Mutants of a nanobody against an allene oxide cyclase barrel-like protein

The target was an allene oxide cyclase barrel-like domain-containing protein from Streptomyces.

Target sequence: MANEVQGHYEVIRLHGDLTGTKRLNDGDPETGVGNKVLITEKLSRNGSKYGFSATMCTQAGGPLKPTPENPTTQLCSGVYNLDNGQVTWQNTLAVTREGVPAPWKTAITGGTGAYENARGYILVNGEKRDYTVYLVRTSSS

Starting nanobody, numbered sequentially along the chain: QLQLVESGGGLVQAGGSMRLSCAASRNSINLIFGWHRQAPGKQRELVAKIDFEKTKYADSVKGRFTISRDNTKNTVYLQMNSLKVEDTAVYYCAARYLLGEDDYWGQGTQVTVSS

Computed backbone of the complex, before any changes:
């Protein structure tokens, strides 16, 4: 299946279905720093299986009980293991009790296979678990 | 803000059945629900959790209790069968967003099992 193209990006649209979640409260009991959440998903493209993913977010700062005015800072990273290779990503997020409500971008940090030397970003609609991967096209320099 | 409201509690004889309901004020595919309970003088304990397709139960209720979720009604249920006097407690619905920090809790519903 050929990928969609938008300007200098090759675009892949993915949907995630949760396969597992785990919260580990093994960080600092007074601040929560070091606490983690682990997430796995099946990934589909146009309704068909296209891969799976794993995500880890670690609390790097902020309070145990965040508010919109005083959120928790999370450092997140993950891998999309897709039919033709892997795409890795990383970001930081300001997190409240409702998570991260706004759509956000996360940086592509690399890849394997079809995505070796990948650059670009992923637009995350966390509420719908829709992920749009924008890969910089490498057709010339 | 997400609000959780439990219902369905009351008095029941040992060996009987009861179904608890938890209505959520929002429908989100990223909400993970659980039922906890607290008996007098004891710590609150997890009873059952539903994590999209997976369920988990406390050993003391396995085979007797069933958690389920109706996404069309934003409602989570706890079907309690073969009730024992030891199941007497205040039952709380809890929810958390997948990436959210901290749980939302209902006010609780009393379940009393008489011998």
């Amino acid at each position: 299946m050929a990928n969609e193209v938008q300007g200098h990006y090759e675009v892949i649209r993915l949907h995630g279905d949760l396969t597992g979640t785990k919260r580990l409260n093994d960080g600092d009991p007074e601040t929560g720093v070091g606490n983690k959440v682990l997430i796995t998903e099946k990934l589909s493209r146009n309704g068909s299986k296209y891969g799976f993913s794993a995500t880890m977010c670690t609390q790097a700062g902020g309070p145990l009980k965040p508010t919109p005015e005083n959120p928790t800072t999370q450092l997140c990273s993950g891998v999309y293991n897709l039919d033709n290779g892997q795409v890795t990503w990383q970001n930081t997020l300001a997190v409240t009790r409702e998570g991260v409500p706004a759509p956000w971008k996360t940086a592509i940090t690399g890849g394997t296979g079809a995505y070796e030397n990948a650059r670009g970003y992923i637009l995350v609609n966390g509420e719908k678990r829709d992920y749009t991967v924008y890969l910089v096209r490498t057709s010339s320099s | 803000q997400l609000q959780l409201v439990e219902s369905g509690g009351g008095l029941v004889q040992a060996g009987g059945s009861m179904r608890l309901s938890c209505a959520a004020s929002r429908n989100s595919i990223n909400l993970i629900f659980g039922w906890h309970r607290q008996a007098p003088g004891k710590q609150r304990e997890l009873v059952a959790k539903i994590d999209f397709e997976k369920t988990k139960y406390a050993d003391s209720v396995k085979g007797r209790f069933t958690i389920s979720r109706d996404n069309t009604k934003n409602t989570v249920y706890l079907q309690m069968n073969s009730l024992k006097v030891e199941d007497t407690a205040v039952y709380y619905c809890a929810a958390r967003y997948l990436l959210g920090e901290d749980d939302y809790w209902g006010q609780g519903t009393q379940v009393t099992v008489s011998s």

Every structure and outcome described here was computed, and none was measured in a binding experiment.

1. The first mutant changed Y to D at position 97 and D to I at position 103, both in the binder's CDR3 loop. The predicted effect was strongly negative relative to the starting design. Binder Y97 had rested against target E98, and the backbone of binder D103 had hydrogen-bonded to target R97. The mutant could not be placed reliably on the target. An aspartate beside a glutamate may have been repelled, but the two mutations could not be judged separately.

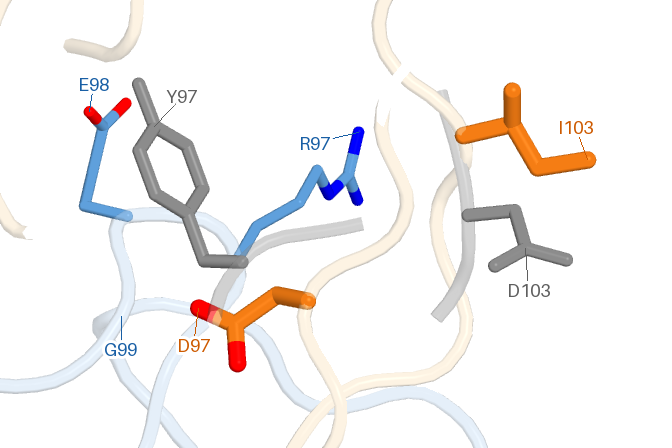
Y to D at position 97 and D to I at position 103, with old side chains in gray, new ones in orange and target R97, E98 and G99 in blue. Dashes in these pictures mark polar contacts in a single prediction; only those that persist from model to model count as bonds in the text.

2. Changing I to L at position 32, in CDR1, left predicted affinity about the same, and the starting design was retained. Both side chains only grazed target T21, so exchanging one hydrophobic shape for another of equal size probably mattered little.

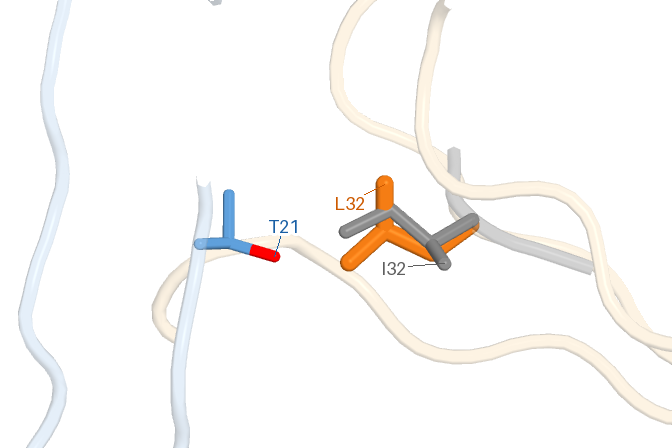
I to L at position 32, with target T21.

3. In CDR2, D to T at position 51 gave a large predicted loss. The aspartate had formed a hydrogen bond with target T21, and the mutant had no dependable binding geometry. Threonine removes a charge and branches close to the backbone, which might have disturbed the loop, but the single contact did not establish a cause.

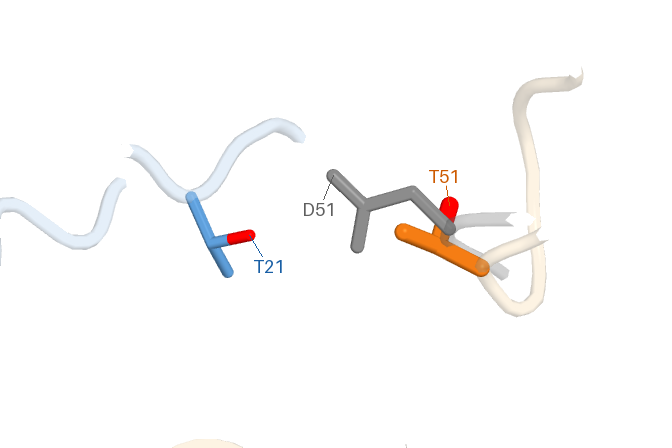
D to T at position 51, overlaid on the starting pose, with target T21.

4. A double mutant, I to H at position 32 and R to D at position 96, was expected to reduce affinity sharply. Binder I32 had only brushed target T21, while binder R96, in CDR3, had lain against target R23 despite their shared positive charge. Reversing that charge might seem helpful, yet no credible complex emerged, and either mutation could have been responsible.

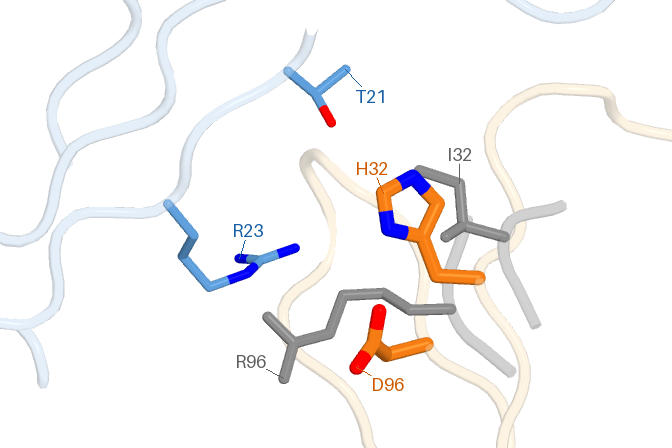
I to H at position 32 and R to D at position 96, with target T21 and R23.

5. For F to N at position 52, in CDR2, the predicted effect was neutral, and the mutation was not kept. The phenylalanine had leaned on target L18, whereas the asparagine scarcely reached target R129. The hydrogen bond from binder D51 to target T21 disappeared, while binder S28 gained a hydrogen bond to target E127 and binder I29 settled against the same residue. These changes may have offset one another.

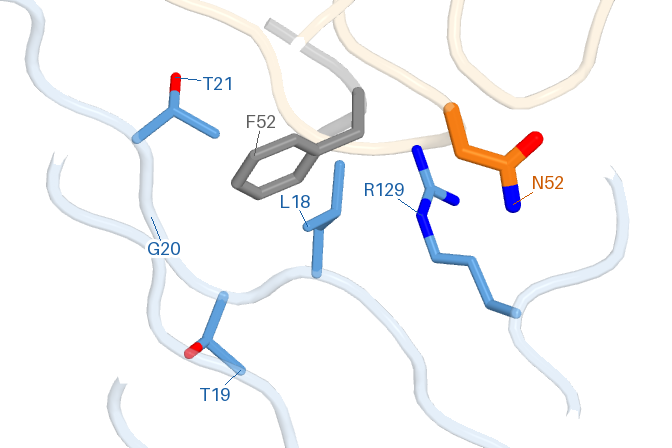
F to N at position 52, with target L18, T19, G20, T21 and R129.

6. The CDR3 mutation G to E at position 100 produced a large predicted loss. The glycine's backbone had hydrogen-bonded to target R23, and the mutant's placement was uncertain. Although glutamate can pair with arginine, glycine permits tight spaces and backbone angles that other residues do not, and the loop may have depended on that.

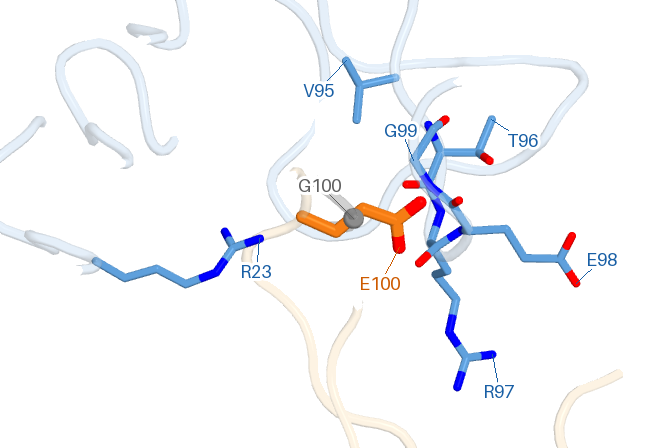
G to E at position 100, overlaid on the starting pose, with target R23 and V95 through G99.

7. Also in CDR3, L to W at position 98 was expected to reduce affinity greatly. The leucine had nestled against L18, T21 and I39 on the target's strands, with its backbone hydrogen-bonded to target R23. No reliable arrangement was found with tryptophan, whose rigid double ring was plausibly too large for the site.

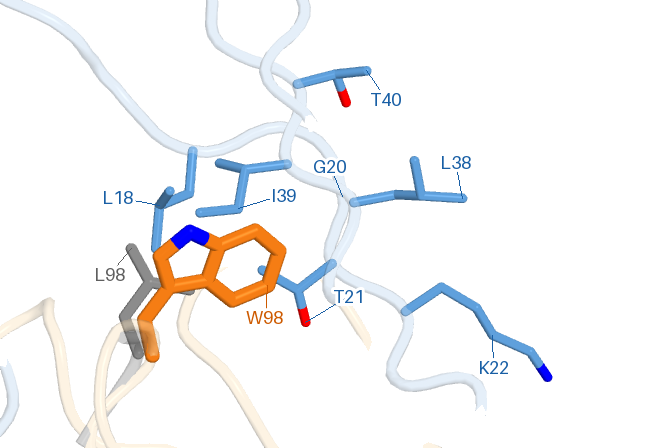
L to W at position 98, overlaid on the starting pose, with target residues including L18, T21 and I39.

8. With D to R at position 51 and G to K at position 100 together, the predicted effect was strongly negative. The original residues had made hydrogen bonds to target T21 and R23, respectively, and the mutant lacked a well-defined position. Two long, positive side chains may have suited the area around target R23 poorly, although both positions had already suffered from replacements with no positive charge.

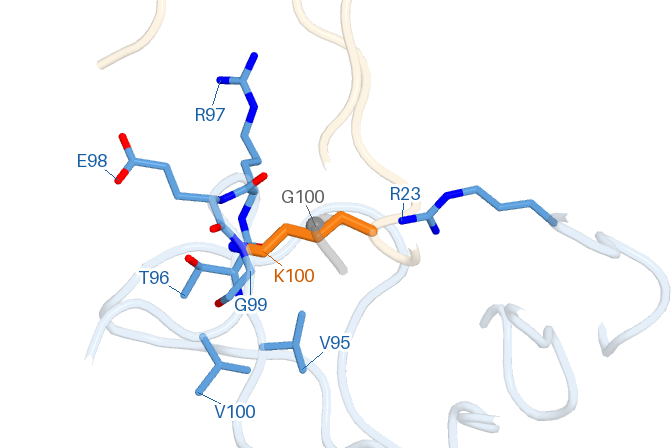
G to K at position 100, overlaid on the starting pose, with target R23 and V95 through V100.

9. In CDR1, N to H at position 30 brought a large predicted loss. The asparagine had hydrogen-bonded both to the backbone of target G126 and to target R129. The new contacts were too uncertain to read, but a histidine ring may have been unable to reproduce the geometry of the small amide.

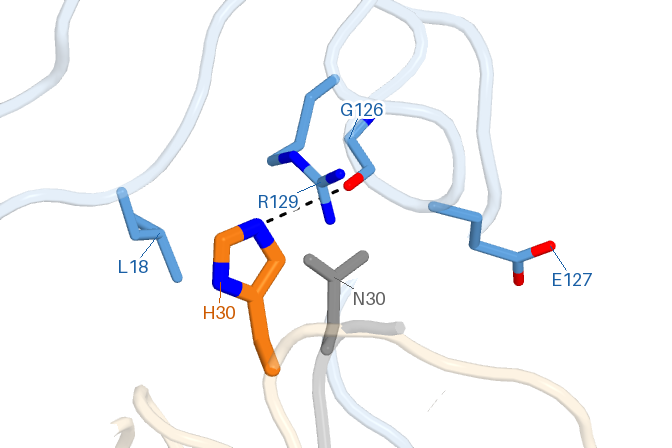
N to H at position 30, with target L18, G126, E127 and R129.

10. Combining D to Q at position 51 with R to D at position 96 was expected to reduce affinity severely. Binder D51 had bonded to target T21, and binder R96 had pressed against target R23. The mutant yielded no trustworthy complex, so neither mutation's share of the loss could be assigned.

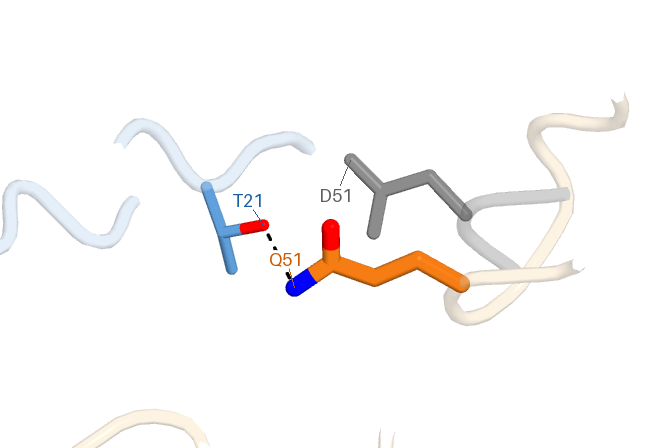
D to Q at position 51, with target T21.

11. The mutation N to Q at position 30 had a negative predicted effect, though a milder one than histidine. Glutamine kept the amide that had linked the binder to target G126 and R129, but carried it one carbon farther out. The binding arrangement was again uncertain, suggesting that reach mattered here as well as the ability to form hydrogen bonds.

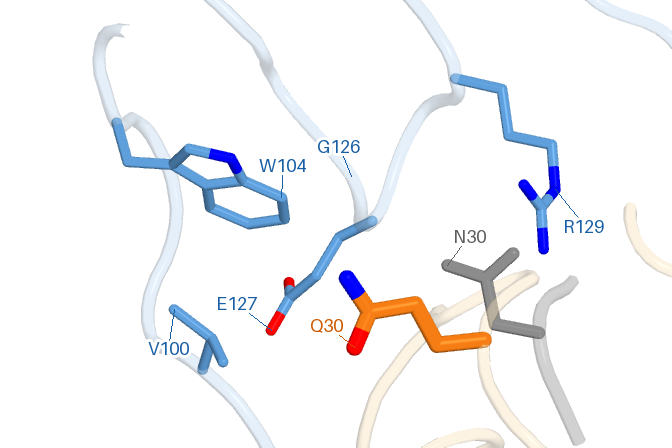
N to Q at position 30, with target V100, W104, G126, E127 and R129.

12. Changing R to W at position 96 resulted in a predicted loss. Tryptophan removed the like charge beside target R23 and offered a ring that can stack on arginine, yet the mutant found no convincing fit. Relieving the apparent repulsion was evidently not enough to make up for losing the original side chain.

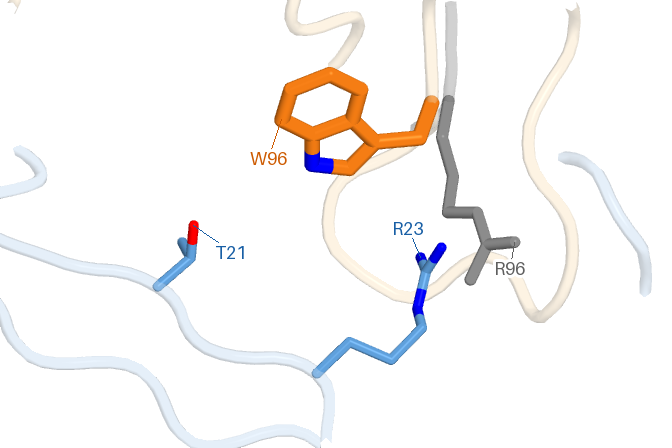
R to W at position 96, with target T21 and R23.

13. On its own, R to E at position 96 was expected to reduce affinity greatly. A salt bridge to target R23 was conceivable, but the complex was too uncertain to support one. With tryptophan and glutamate both disfavored, binder R96 may have supplied useful packing or helped shape its own loop, although the contacts did not settle this.

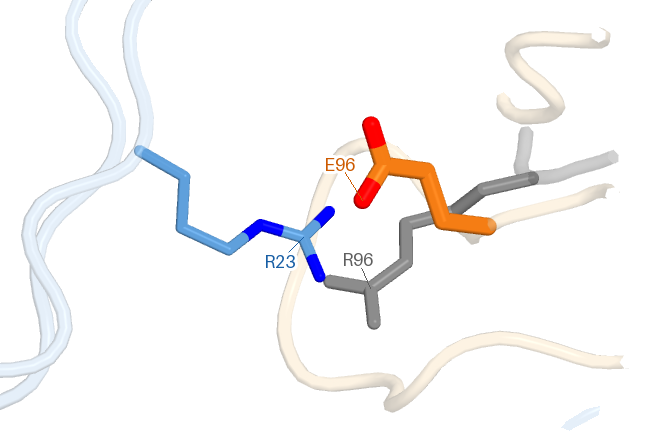
R to E at position 96, with target R23.

14. Near the end of CDR3, D to P at position 103 gave a predicted gain, and this mutant became the best design so far. The backbone hydrogen bond to target R97 survived. Binder L99 gained contact with target V37 and a backbone hydrogen bond to target Q74, while binder E101 lost its contacts with target P66, T72 and Q74. Proline restricts the backbone, so it may have favored a loop shape that seated L99 better, though removing the charge could also have contributed.

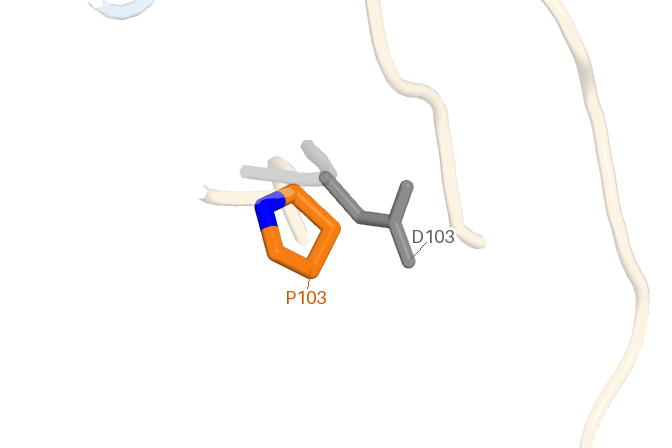
D to P at position 103, with no target residue near enough to be drawn.

15. Added to the P103 design, I to D at position 32 was expected to enhance affinity greatly, and it was carried forward. Where isoleucine had only skimmed target T21, aspartate formed a salt bridge with target R23. Binder N27 gained hydrogen bonds to target E127, and the backbone of binder Y97 gained one to target R23. Since leucine had changed little, the negative charge was the likely benefit, perhaps also easing the closeness of binder R96 to target R23. Binder D51 again lost its bond to target T21, so that bond alone could hardly explain the earlier sensitivity of position 51.

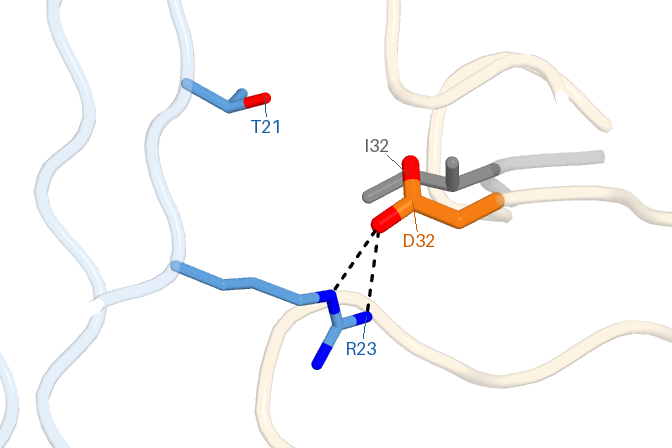
I to D at position 32, with target T21 and R23.

16. The next mutant added L to W at position 31 and F to H at position 52. The predicted effect was positive, and both joined D32 and P103 in the best design so far. Binder L31 had made no consistent contact, whereas W31 lay against target E98. Binder F52 had by now spanned target L18 through T21, and H52 kept all of these but T19. Elsewhere, binder R26 gained a hydrogen bond to the backbone of target E98 and a salt bridge with target E127, while the losses included binder Y97's contact with E98 and binder P103's bond to target R97. The broad tryptophan ring may have added useful surface, but neither mutation was tested alone.

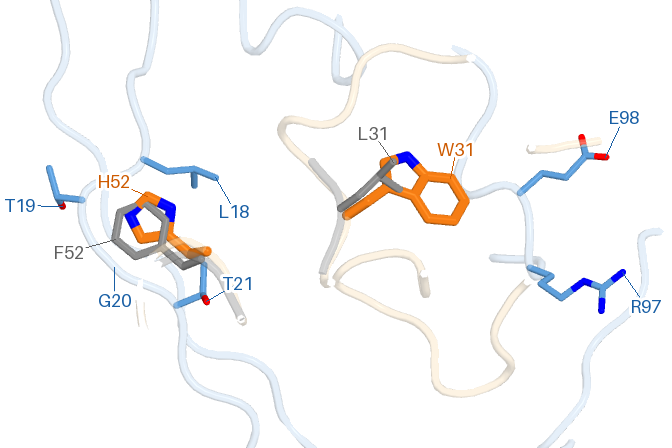
L to W at position 31 and F to H at position 52, with target L18 through T21, R97 and E98.

17. Pairing L to D at position 98 with G to L at position 100 led to a large predicted loss against the best design so far. Binder L98 had fitted against target T21, V37 and I39, and both original residues had made backbone hydrogen bonds to target R23. The mutant could not be positioned with confidence. A charge on a largely hydrophobic patch, a side chain in place of glycine, or both could have been the cause.

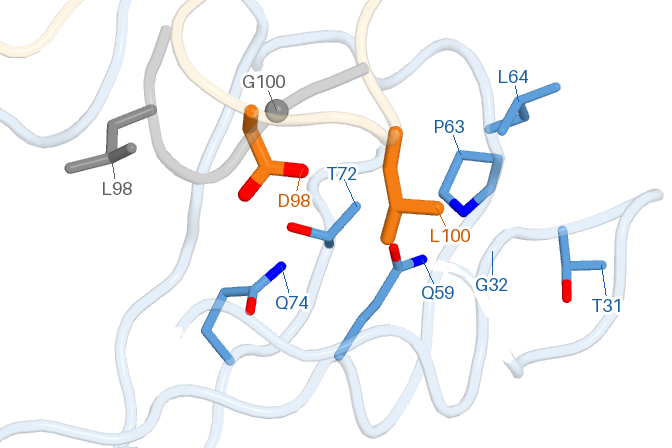
L to D at position 98 and G to L at position 100, overlaid on the earlier design's pose, with target residues including L64, T72 and Q74.

18. For L to Y at position 99, in CDR3, the predicted effect was strongly negative. The leucine had sat among target V37, C57 and V95. Tyrosine kept the first two, exchanged V95 for I39, and formed hydrogen bonds to target R129 and, through its backbone, target Q74. Binder N30 and H52 also gained hydrogen bonds, but binder E101 lost its salt bridge with target R23. The larger, more polar ring may have shifted the loop at a cost that the added bonds did not repay.

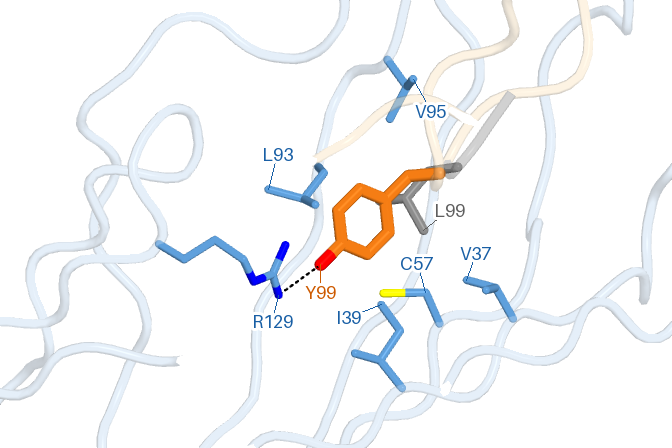
L to Y at position 99, with target V37, I39, C57, L93, V95 and R129.

The best design overall was mutant 16, carrying L to W at position 31, I to D at position 32, F to H at position 52 and D to P at position 103. It showed a large predicted gain over the starting design, and its interface was modelled with confidence.

Final sequence: QLQLVESGGGLVQAGGSMRLSCAASRNSINWDFGWHRQAPGKQRELVAKIDHEKTKYADSVKGRFTISRDNTKNTVYLQMNSLKVEDTAVYYCAARYLLGEDPYWGQGTQVTVSS

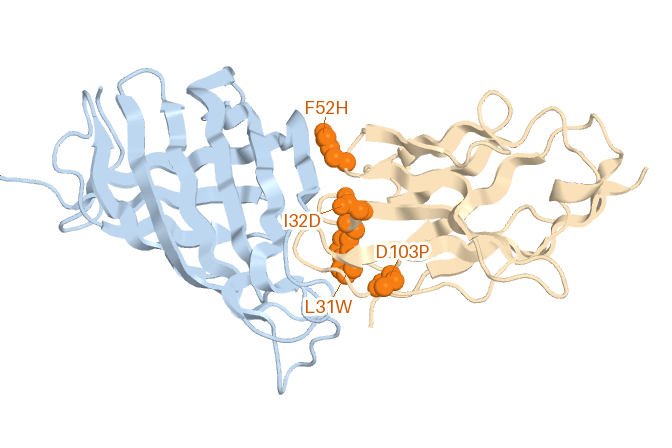
The whole final complex, with the target in pale blue, the binder in pale orange and the side chains that differ from the start as orange spheres.

Taken together, the predictions favored a binder that surrounded target R23, with salt bridges from acidic D32 and E101 and backbone hydrogen bonds from Y97, L98 and G100. They also favored medium-sized hydrophobic side chains, here leucines at binder positions 98 and 99, over target V37, I39, C57 and V95. Binder position 30 was best served by the short amide of asparagine, linking target G126 and R129, and position 103 by proline. Position 52 was more tolerant, and histidine there was favored in combination with tryptophan at 31.

The predictions argued against large aromatic rings at binder positions 98 and 99, longer side chains at 30, and giving up glycine at 100. They also favored leaving binder D51 and R96 in place, even though the first lost its target contact and the second sat beside a like charge.